# A Nanobody at an Aromatic Strand Surface: Mutations Against a DUF1905 Domain

The target is a DUF1905 domain-containing protein from Nocardioides, and the sequence shown may be only one domain of it. DUF stands for "domain of unknown function".

Target sequence: MESAAAGGEPDGGGTWEFEAEPWPYETGSWVFVTLPEDVDEEVRLLSGPRRGFGSVRVEVSCGSSTWSTSVFPSADGFVLPLKAAVRRAELLEVGSPARFTLRLL

The binder is a nanobody, a single antibody domain that meets its target mainly through three loops, CDR1, CDR2 and CDR3. Numbering runs sequentially along each chain.

Starting binder: EVQLLESGGGLVQPGGSLRLSCAASGRTSGIYLMAWFRQAPGKERELVSEINIFGVPHYADSVKGRFTISRDNSKNTLYLQMNSLKPEDTAVYYCNALSETDIGDVAYWGQGTLVTVSS

Co-folded model of the target and the binder:
Amino acid sequence: MESAAAGGEPDGGGTWEFEAEPWPYETGSWVFVTLPEDVDEEVRLLSGPRRGFGSVRVEVSCGSSTWSTSVFPSADGFVLPLKAAVRRAELLEVGSPARFTLRLL
Amino acid sequence: EVQLLESGGGLVQPGGSLRLSCAASGRTSGIYLMAWFRQAPGKERELVSEINIFGVPHYADSVKGRFTISRDNSKNTLYLQMNSLKPEDTAVYYCNALSETDIGDVAYWGQGTLVTVSS
């Protein structure tokens, strides 16, 4: 994407909003959401050339919480870990869709 | 709060093998990515291999097919099996872990273990 008309970009990375349903891993020790296919594809494109299965650093917002983490490659695309503190604060539950904003760092 | 201790480095001839270990201790339940980095004299530290909590590995092109990363979750130990070693593999190898904590993500580093491949 070229920004010739805009006179400079206000941010250096992509931002996405999506809904996703938390799912548990390893008896609930971890809880993730899977990025929707369209978001996953754009994250791969905009994060630049990465060698192999590299993680991508992101800032995430949900409700009143904002935090930094990495999305990890998996067989089904990038997955986003949900921290225990965030799950408690935002009442995120397995099986209940929630809305996330994700920004490349 | 997480300590990483590498072992298994040493002197080996070209074509030889070594196995590196990295024992993680402390508050390890939040570790979601572990990796091996290396730094040769006069060079920047570079990623060698990483493995996530799903057991999915990634390798630098220079080591692919020769090195195998693995993780034993019951022992909180990361391994790097290094086969067909070459002089250019000579470096200090560092264990790295990325952990999710209540206050944010934290990276931990070991002190390193020296691997010397010399003919």

Every structure and every effect on binding described here is computed by a structure prediction model, not measured.

The site on the target is largely a strand surface rich in aromatic side chains: Tyr25, Trp30, Phe32 and Phe72. Beside it lie polar Ser68, Thr69 and Ser70, and basic Arg57 and Lys83. A loop carrying Phe53, Gly54 and Ser55 forms another edge.

In the starting model, the binder's CDR2 covers much of the aromatic patch. Its Phe54 packs against target Trp23, Tyr25, Phe32, Ser74 and Val79, its Ile53 against Tyr25, Trp30 and Phe32, and its Asn52 side chain hydrogen-bonds to the backbone of Pro73. Tyr32 in CDR1 packs on Trp30 and Phe72. In CDR3, Asp105 forms salt bridges with Arg57 and Lys83, while the Glu100 side chain hydrogen-bonds to the backbone of Lys83. This starting design is the first running best.

## H58Q

For the binder in complex with the target, the H58Q mutant is predicted to be an affinity-neutral change. Position 58, in CDR2, faces target Phe53. His58 packs on that ring, and Gln58 does too. Elsewhere, binder Asp105 loses its salt bridge with Lys83 but keeps its link to Arg57. The preserved Phe53 contact probably explains the level result. The mutation is not carried forward.

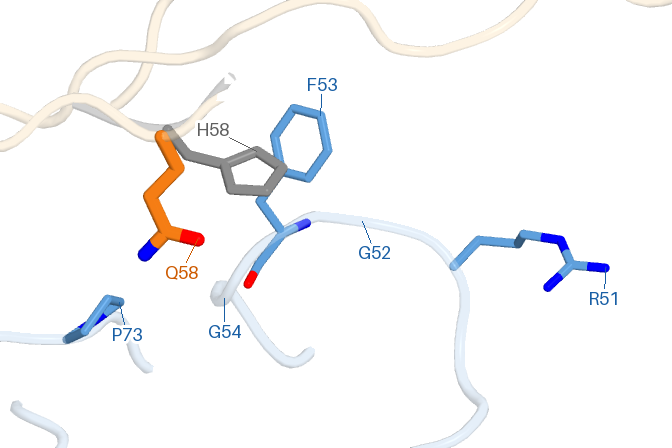
Close-up of H58Q, with the old side chain in gray, the new one in orange and target residues Arg51, Gly52, Phe53, Gly54 and Pro73 in blue. In every panel, a dashed line is a polar contact in that particular model; the text counts only contacts that most of the models share.

## L33Q and F54W

Once the L33Q/F54W mutant is considered, binding to the target is expected to decrease sharply relative to the running best. Leu33, in CDR1, makes only slight contact with target Ser55. Phe54, in CDR2, is buried among Trp23, Tyr25, Phe32, Ser74 and Val79. The model places neither new side chain reliably. Trp is bulkier than Phe and may not fit this pocket, while Gln brings polarity to a greasy position; the pair cannot be separated. The running best stands.

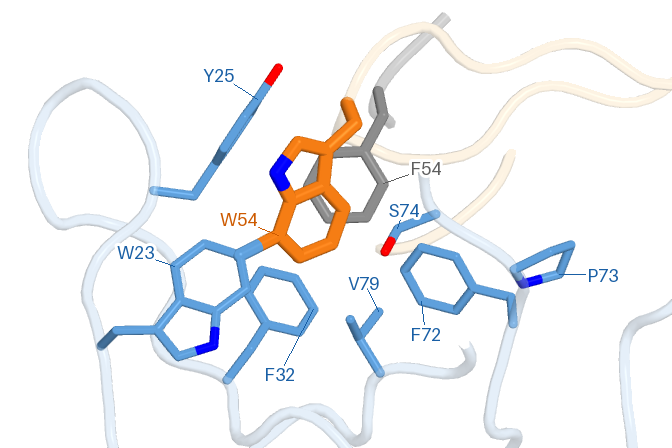
Close-up of F54W with target residues Trp23, Tyr25, Phe32, Phe72, Pro73, Ser74 and Val79.

## H58S

It is the H58S mutant whose binding to the target is assessed here, and that binding is predicted to be on par with that of the running best. The CDR2 residue shrinks from an aromatic ring to a small hydroxyl, yet Ser58 still packs on target Phe53. With Gln also tolerated here, the position seems undemanding about size and shape. The running best keeps His58.

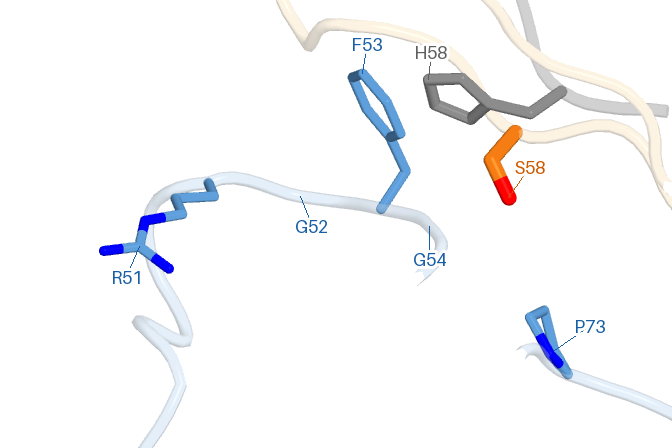
Close-up of H58S with target residues Arg51, Gly52, Phe53, Gly54 and Pro73.

## Y32F and D102Q

Y32F together with D102Q, compared with the running best, is predicted to reduce affinity for the target. Tyr32, in CDR1, packs on target Trp30 and Phe72; Asp102, in CDR3, lies close to Ala85 and Arg88 without firm contact. Neither replacement is placed with confidence. Phe32 lacks the tyrosine hydroxyl, and Gln102 lacks a negative charge that may favor nearby Arg88. Either loss could contribute, and the pair is dropped.

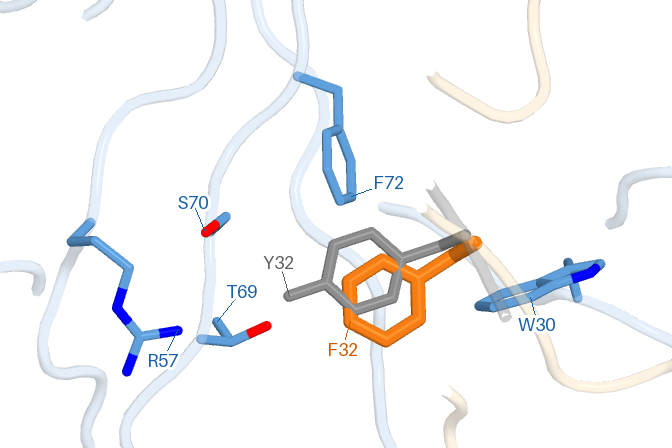
Close-up of Y32F with target residues Trp30, Arg57, Thr69, Ser70 and Phe72.

## Y32F and F54N

In the Y32F/F54N mutant, the interaction with the target is predicted to be greatly weakened. Tyr32 again gives up its hydroxyl, and Phe54, the CDR2 residue set among Tyr25, Phe32 and their neighbors, becomes a small polar amide. The model offers no dependable position for either new side chain. Asn is likely a poor substitute for a hydrophobic ring in this pocket, though Y32F may share the blame. The running best is unchanged.

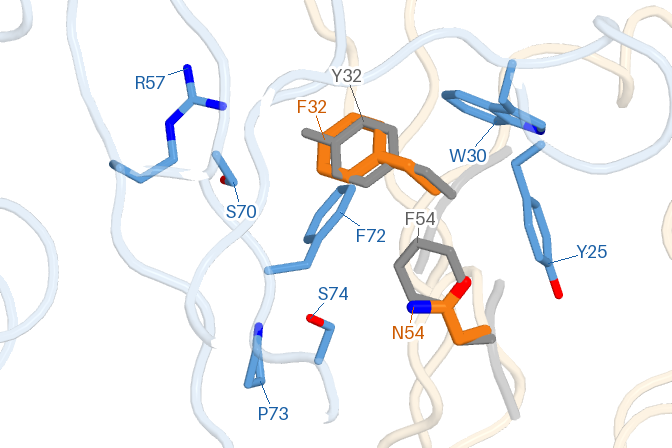
Close-up of F54N and Y32F, laid onto the earlier design's pose, with target residues Tyr25, Trp30, Arg57, Ser70, Phe72, Pro73 and Ser74.

## S29F and D105Q

Judged against the running best, the S29F/D105Q mutant's predicted hold on the target is looser. Ser29, in CDR1, only grazes target Trp30. Asp105, in CDR3, forms salt bridges with Arg57 and Lys83 and packs on Thr69. Both new side chains are poorly resolved in the model. Gln is polar but uncharged, so it cannot replace those salt bridges, which is a plausible reason for the loss. The effect of S29F remains unseparated, and neither mutation is kept.

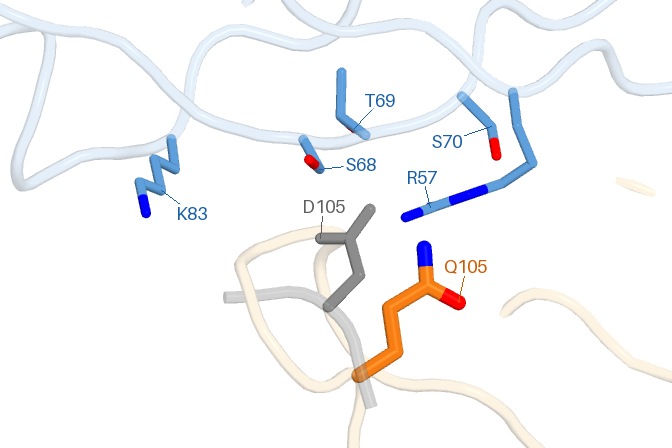
Close-up of D105Q with target residues Arg57, Ser68, Thr69, Ser70 and Lys83.

## F54L and E100M

For the binder in complex with the target, the F54L/E100M mutant is predicted to be an affinity-enhancing change. In CDR2, Leu54 packs on target Tyr25, Phe32, Phe72 and Ser74, giving up Trp23 and Val79. In CDR3, Glu100 loses its hydrogen bond to the Lys83 backbone, but Met100 packs on Trp30, Pro81, Leu82 and Lys83. Binder Tyr32 also gains a hydrogen bond to Ser70, while Asp105 gives up its salt bridge with Lys83. The broader hydrophobic contact of Met100 may help, but the two mutations are not isolated. Both are carried forward in the new running best.

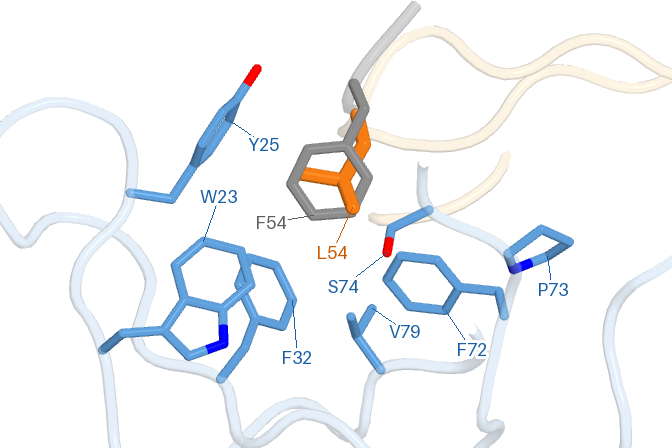
Close-up of F54L with target residues Trp23, Tyr25, Phe32, Phe72, Pro73, Ser74 and Val79.

## I103F

Once the I103F mutant is considered, binding to the target is expected to stay level with the running best. Ile103, in CDR3, lies near target Lys83 with little real contact, and the larger Phe103 finds no lasting partner. Binder Asp105 loses its packing on Thr69. A side chain that contributes little can probably be exchanged at little cost. Ile103 stays.

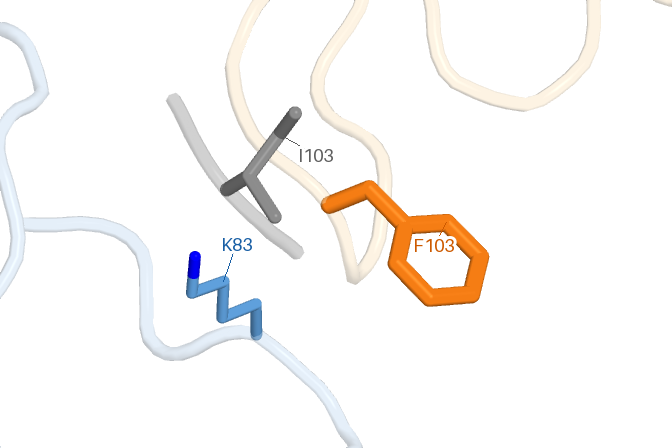
Close-up of I103F with target residue Lys83.

## D105F

It is the D105F mutant whose binding to the target is assessed here, and that binding is predicted to be much weaker than that of the running best. In the running best, Asp105 forms a salt bridge with target Arg57 and both hydrogen-bonds to and packs on Thr69. Phe105 has no reliable placement. A bulky, uncharged ring cannot answer the positive charge of Arg57, which likely accounts for much of the loss. Asp105 is retained.

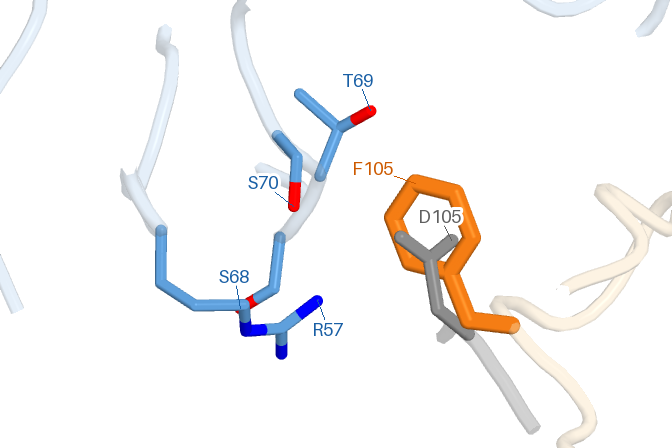
Close-up of D105F with target residues Arg57, Ser68, Thr69 and Ser70.

## I53V and D105N

I53V together with D105N, compared with the running best, is predicted to reduce affinity for the target severely. In CDR2, Ile53 packs on target Trp30 and Phe72; the shorter Val53 keeps only Trp30. In CDR3, Asn105 is close to Asp in size but uncharged, and it makes only marginal contact with Arg57, Ser68 and Thr69. Binder Tyr32 also loses its hydrogen bonds to Arg57 and Ser70. The missing charge is a likely factor, with an unknown share due to I53V. Neither mutation is adopted.

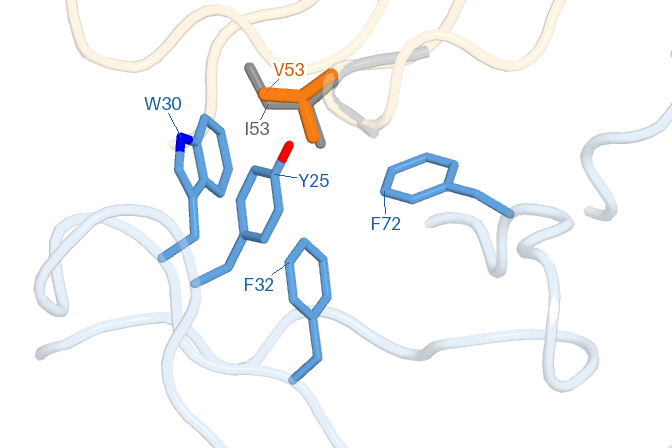
Close-up of I53V with target residues Tyr25, Trp30, Phe32 and Phe72.

## S29Y and G104R

In the S29Y/G104R mutant, the interaction with the target is predicted to be weakened. Tyr29, in CDR1, settles into no stable contact, and Arg104, in CDR3, comes only marginally close to target Lys83, as Gly104 did. Binder Tyr32 loses its hydrogen bonds to Arg57 and Ser70, and the backbone of Asp102 loses one to Lys83. Placing Arg near Lys83 brings like charges together, a possible cause, though S29Y is not excluded. The running best remains.

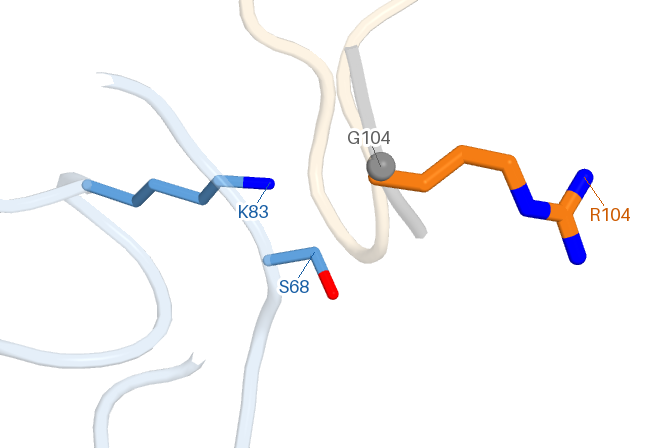
Close-up of G104R with target residues Ser68 and Lys83.

## D105T

Judged against the running best, the D105T mutant's predicted hold on the target is looser. Thr105 still hydrogen-bonds to and packs on target Arg57, but the salt bridge is gone, as are the contacts with Thr69. A neutral hydroxyl seems only a partial replacement for a carboxylate beside Arg57. Asp105 again stays in place.

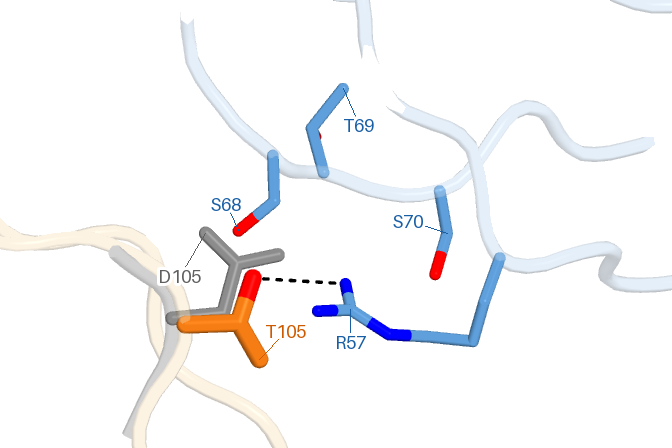
Close-up of D105T with target residues Arg57, Ser68, Thr69 and Ser70.

## N52I and L54R

For the binder in complex with the target, the N52I/L54R mutant is predicted to be a strongly affinity-reducing change. Both positions are in CDR2. Asn52 packs on target Phe72 and its side chain hydrogen-bonds to the Pro73 backbone; Leu54 packs on Tyr25, Phe32, Phe72 and Ser74. Neither replacement is confidently positioned. Ile cannot make the Asn side chain's hydrogen bond, and Arg puts a charge into a hydrophobic pocket. Either could be costly, and both are left behind.

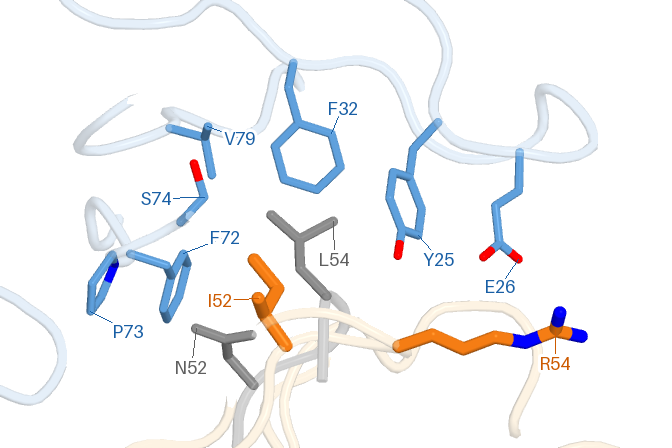
Close-up of L54R and N52I with target residues Tyr25, Glu26, Phe32, Phe72, Pro73, Ser74 and Val79.

## V56I and H58S

Once the V56I/H58S mutant is considered, binding to the target is expected to increase relative to the running best. Both residues are in CDR2. Ile56 packs on target Pro73, as Val56 did, with a slightly larger hydrophobic side chain. Ser58 keeps Phe53 but gives up the contacts His58 made with Gly54 and Pro73. The backbone of binder Thr101 also loses a hydrogen bond to Lys83. The listed contacts do not explain the gain. H58S alone was level in the earlier background, which hints at a role for V56I without proving it. Both mutations enter the new running best.

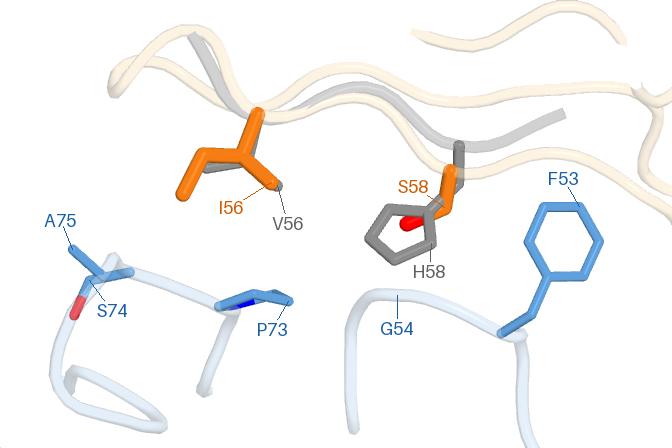
Close-up of H58S and V56I with target residues Phe53, Gly54, Pro73, Ser74 and Ala75.

## S29Y and N52D

It is the S29Y/N52D mutant whose binding to the target is assessed here, and that binding is predicted to be much weaker than that of the running best. Ser29 makes only slight contact with target Trp30, whereas Asn52 packs on Phe72 and hydrogen-bonds through its side chain to the Pro73 backbone. The model cannot settle either new residue. Asp52 replaces a neutral amide with a negative charge, which may suit this spot poorly, but S29Y clouds the reading. The running best holds.

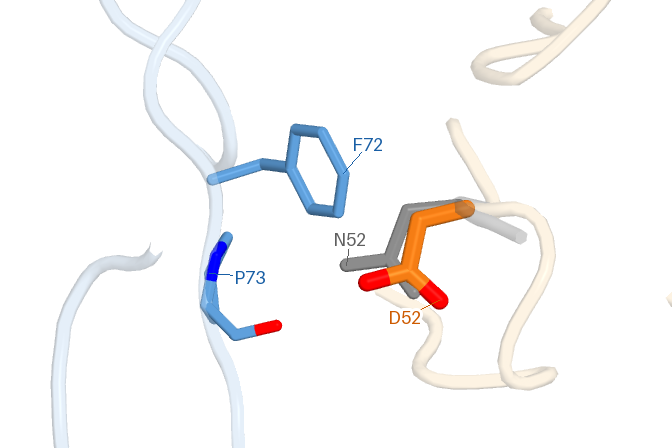
Close-up of N52D, laid onto the earlier design's pose, with target residues Phe72 and Pro73.

## D105S

D105S, compared with the running best, is predicted to reduce affinity for the target severely. The salt bridge between binder Asp105 and target Arg57 disappears, and the short, neutral Ser105 makes only faint contact with Ser68 and Thr69. Binder Tyr32 loses its hydrogen bond to Arg57, and Met100 loses its packing on Trp30. Losing the charge probably matters most. The mutation is rejected.

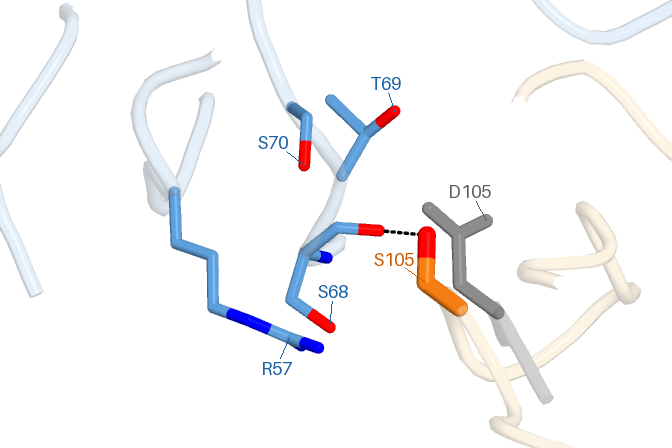
Close-up of D105S with target residues Arg57, Ser68, Thr69 and Ser70.

## G104E

In the G104E mutant, the interaction with the target is predicted to be strengthened. Gly104, in CDR3, has no side chain and only skims target Lys83. Glu104 lies near Lys83 and Ser68, though its contacts are also slight. Elsewhere, binder Leu33 now packs on Ser55, and the backbone of Thr101 hydrogen-bonds to Lys83. A negative charge near Lys83 may be favorable even without a defined salt bridge. G104E is carried forward.

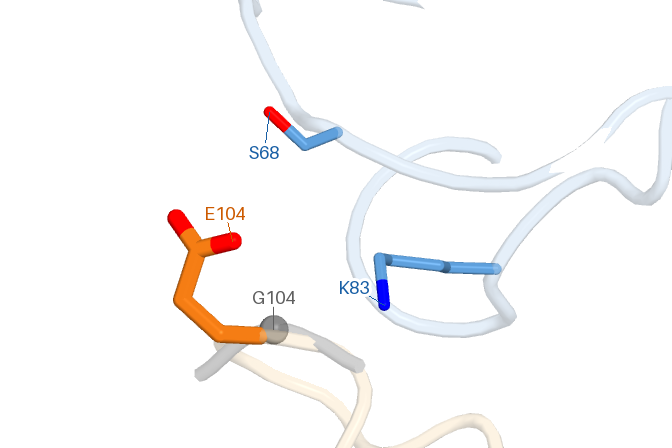
Close-up of G104E with target residues Ser68 and Lys83.

## The final design

This last running best is the overall best. It combines F54L, V56I, H58S, E100M and G104E, and its predicted binding is far better than that of the starting design.

Final binder: EVQLLESGGGLVQPGGSLRLSCAASGRTSGIYLMAWFRQAPGKERELVSEINILGIPSYADSVKGRFTISRDNSKNTLYLQMNSLKPEDTAVYYCNALSMTDIEDVAYWGQGTLVTVSS

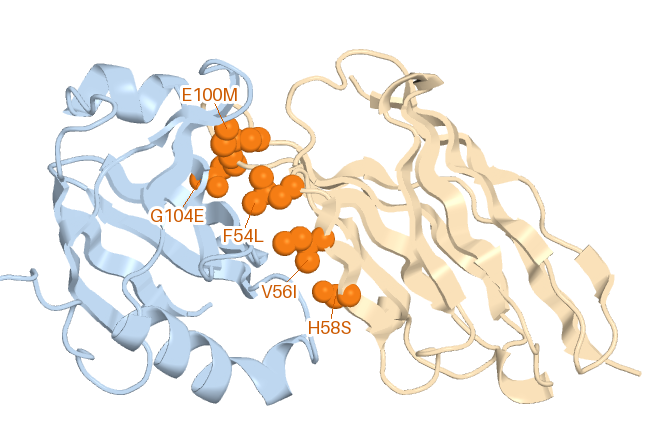
The whole final complex, with the target in pale blue, the binder in pale orange and the side chains that differ from the start as orange spheres.

## What this target wants from a binder

The predictions most clearly favor Asp at binder position 105, opposite target Arg57. Phe, Thr and Ser each weaken predicted binding on their own, and Gln and Asn do so in paired mutants. Hydrogen bonding alone, as with Thr, is not enough; the negative charge appears to matter.

Position 54 favors a hydrophobic side chain that fits among Tyr25, Phe32 and Phe72. Leu appears in the improved pair, while Trp, Asn and Arg appear only in pairs that lose heavily. Met at position 100 suits the surface around Trp30, Pro81 and Lys83, although its benefit was never separated from that of Leu54.

Asn52 and Tyr32 are best kept. Asn52 reaches the Pro73 backbone, and Tyr32 joins the aromatic patch to Arg57 and Ser70. Their replacements were tested only alongside other mutations, so this advice is less certain. The same caution covers Ile53, whose only replacement, Val, was paired with a change at Asp105.

Position 58 tolerates His, Gln or Ser against Phe53, and position 103 accepts Ile or Phe. Ile56 is a reasonable choice against Pro73, with its own effect unproven. Near Lys83, position 104 favors Glu; Arg there is best avoided, though it was tested only with S29Y. Above all, the predictions advise against removing the charge opposite Arg57 or putting polar or charged groups into the aromatic pocket.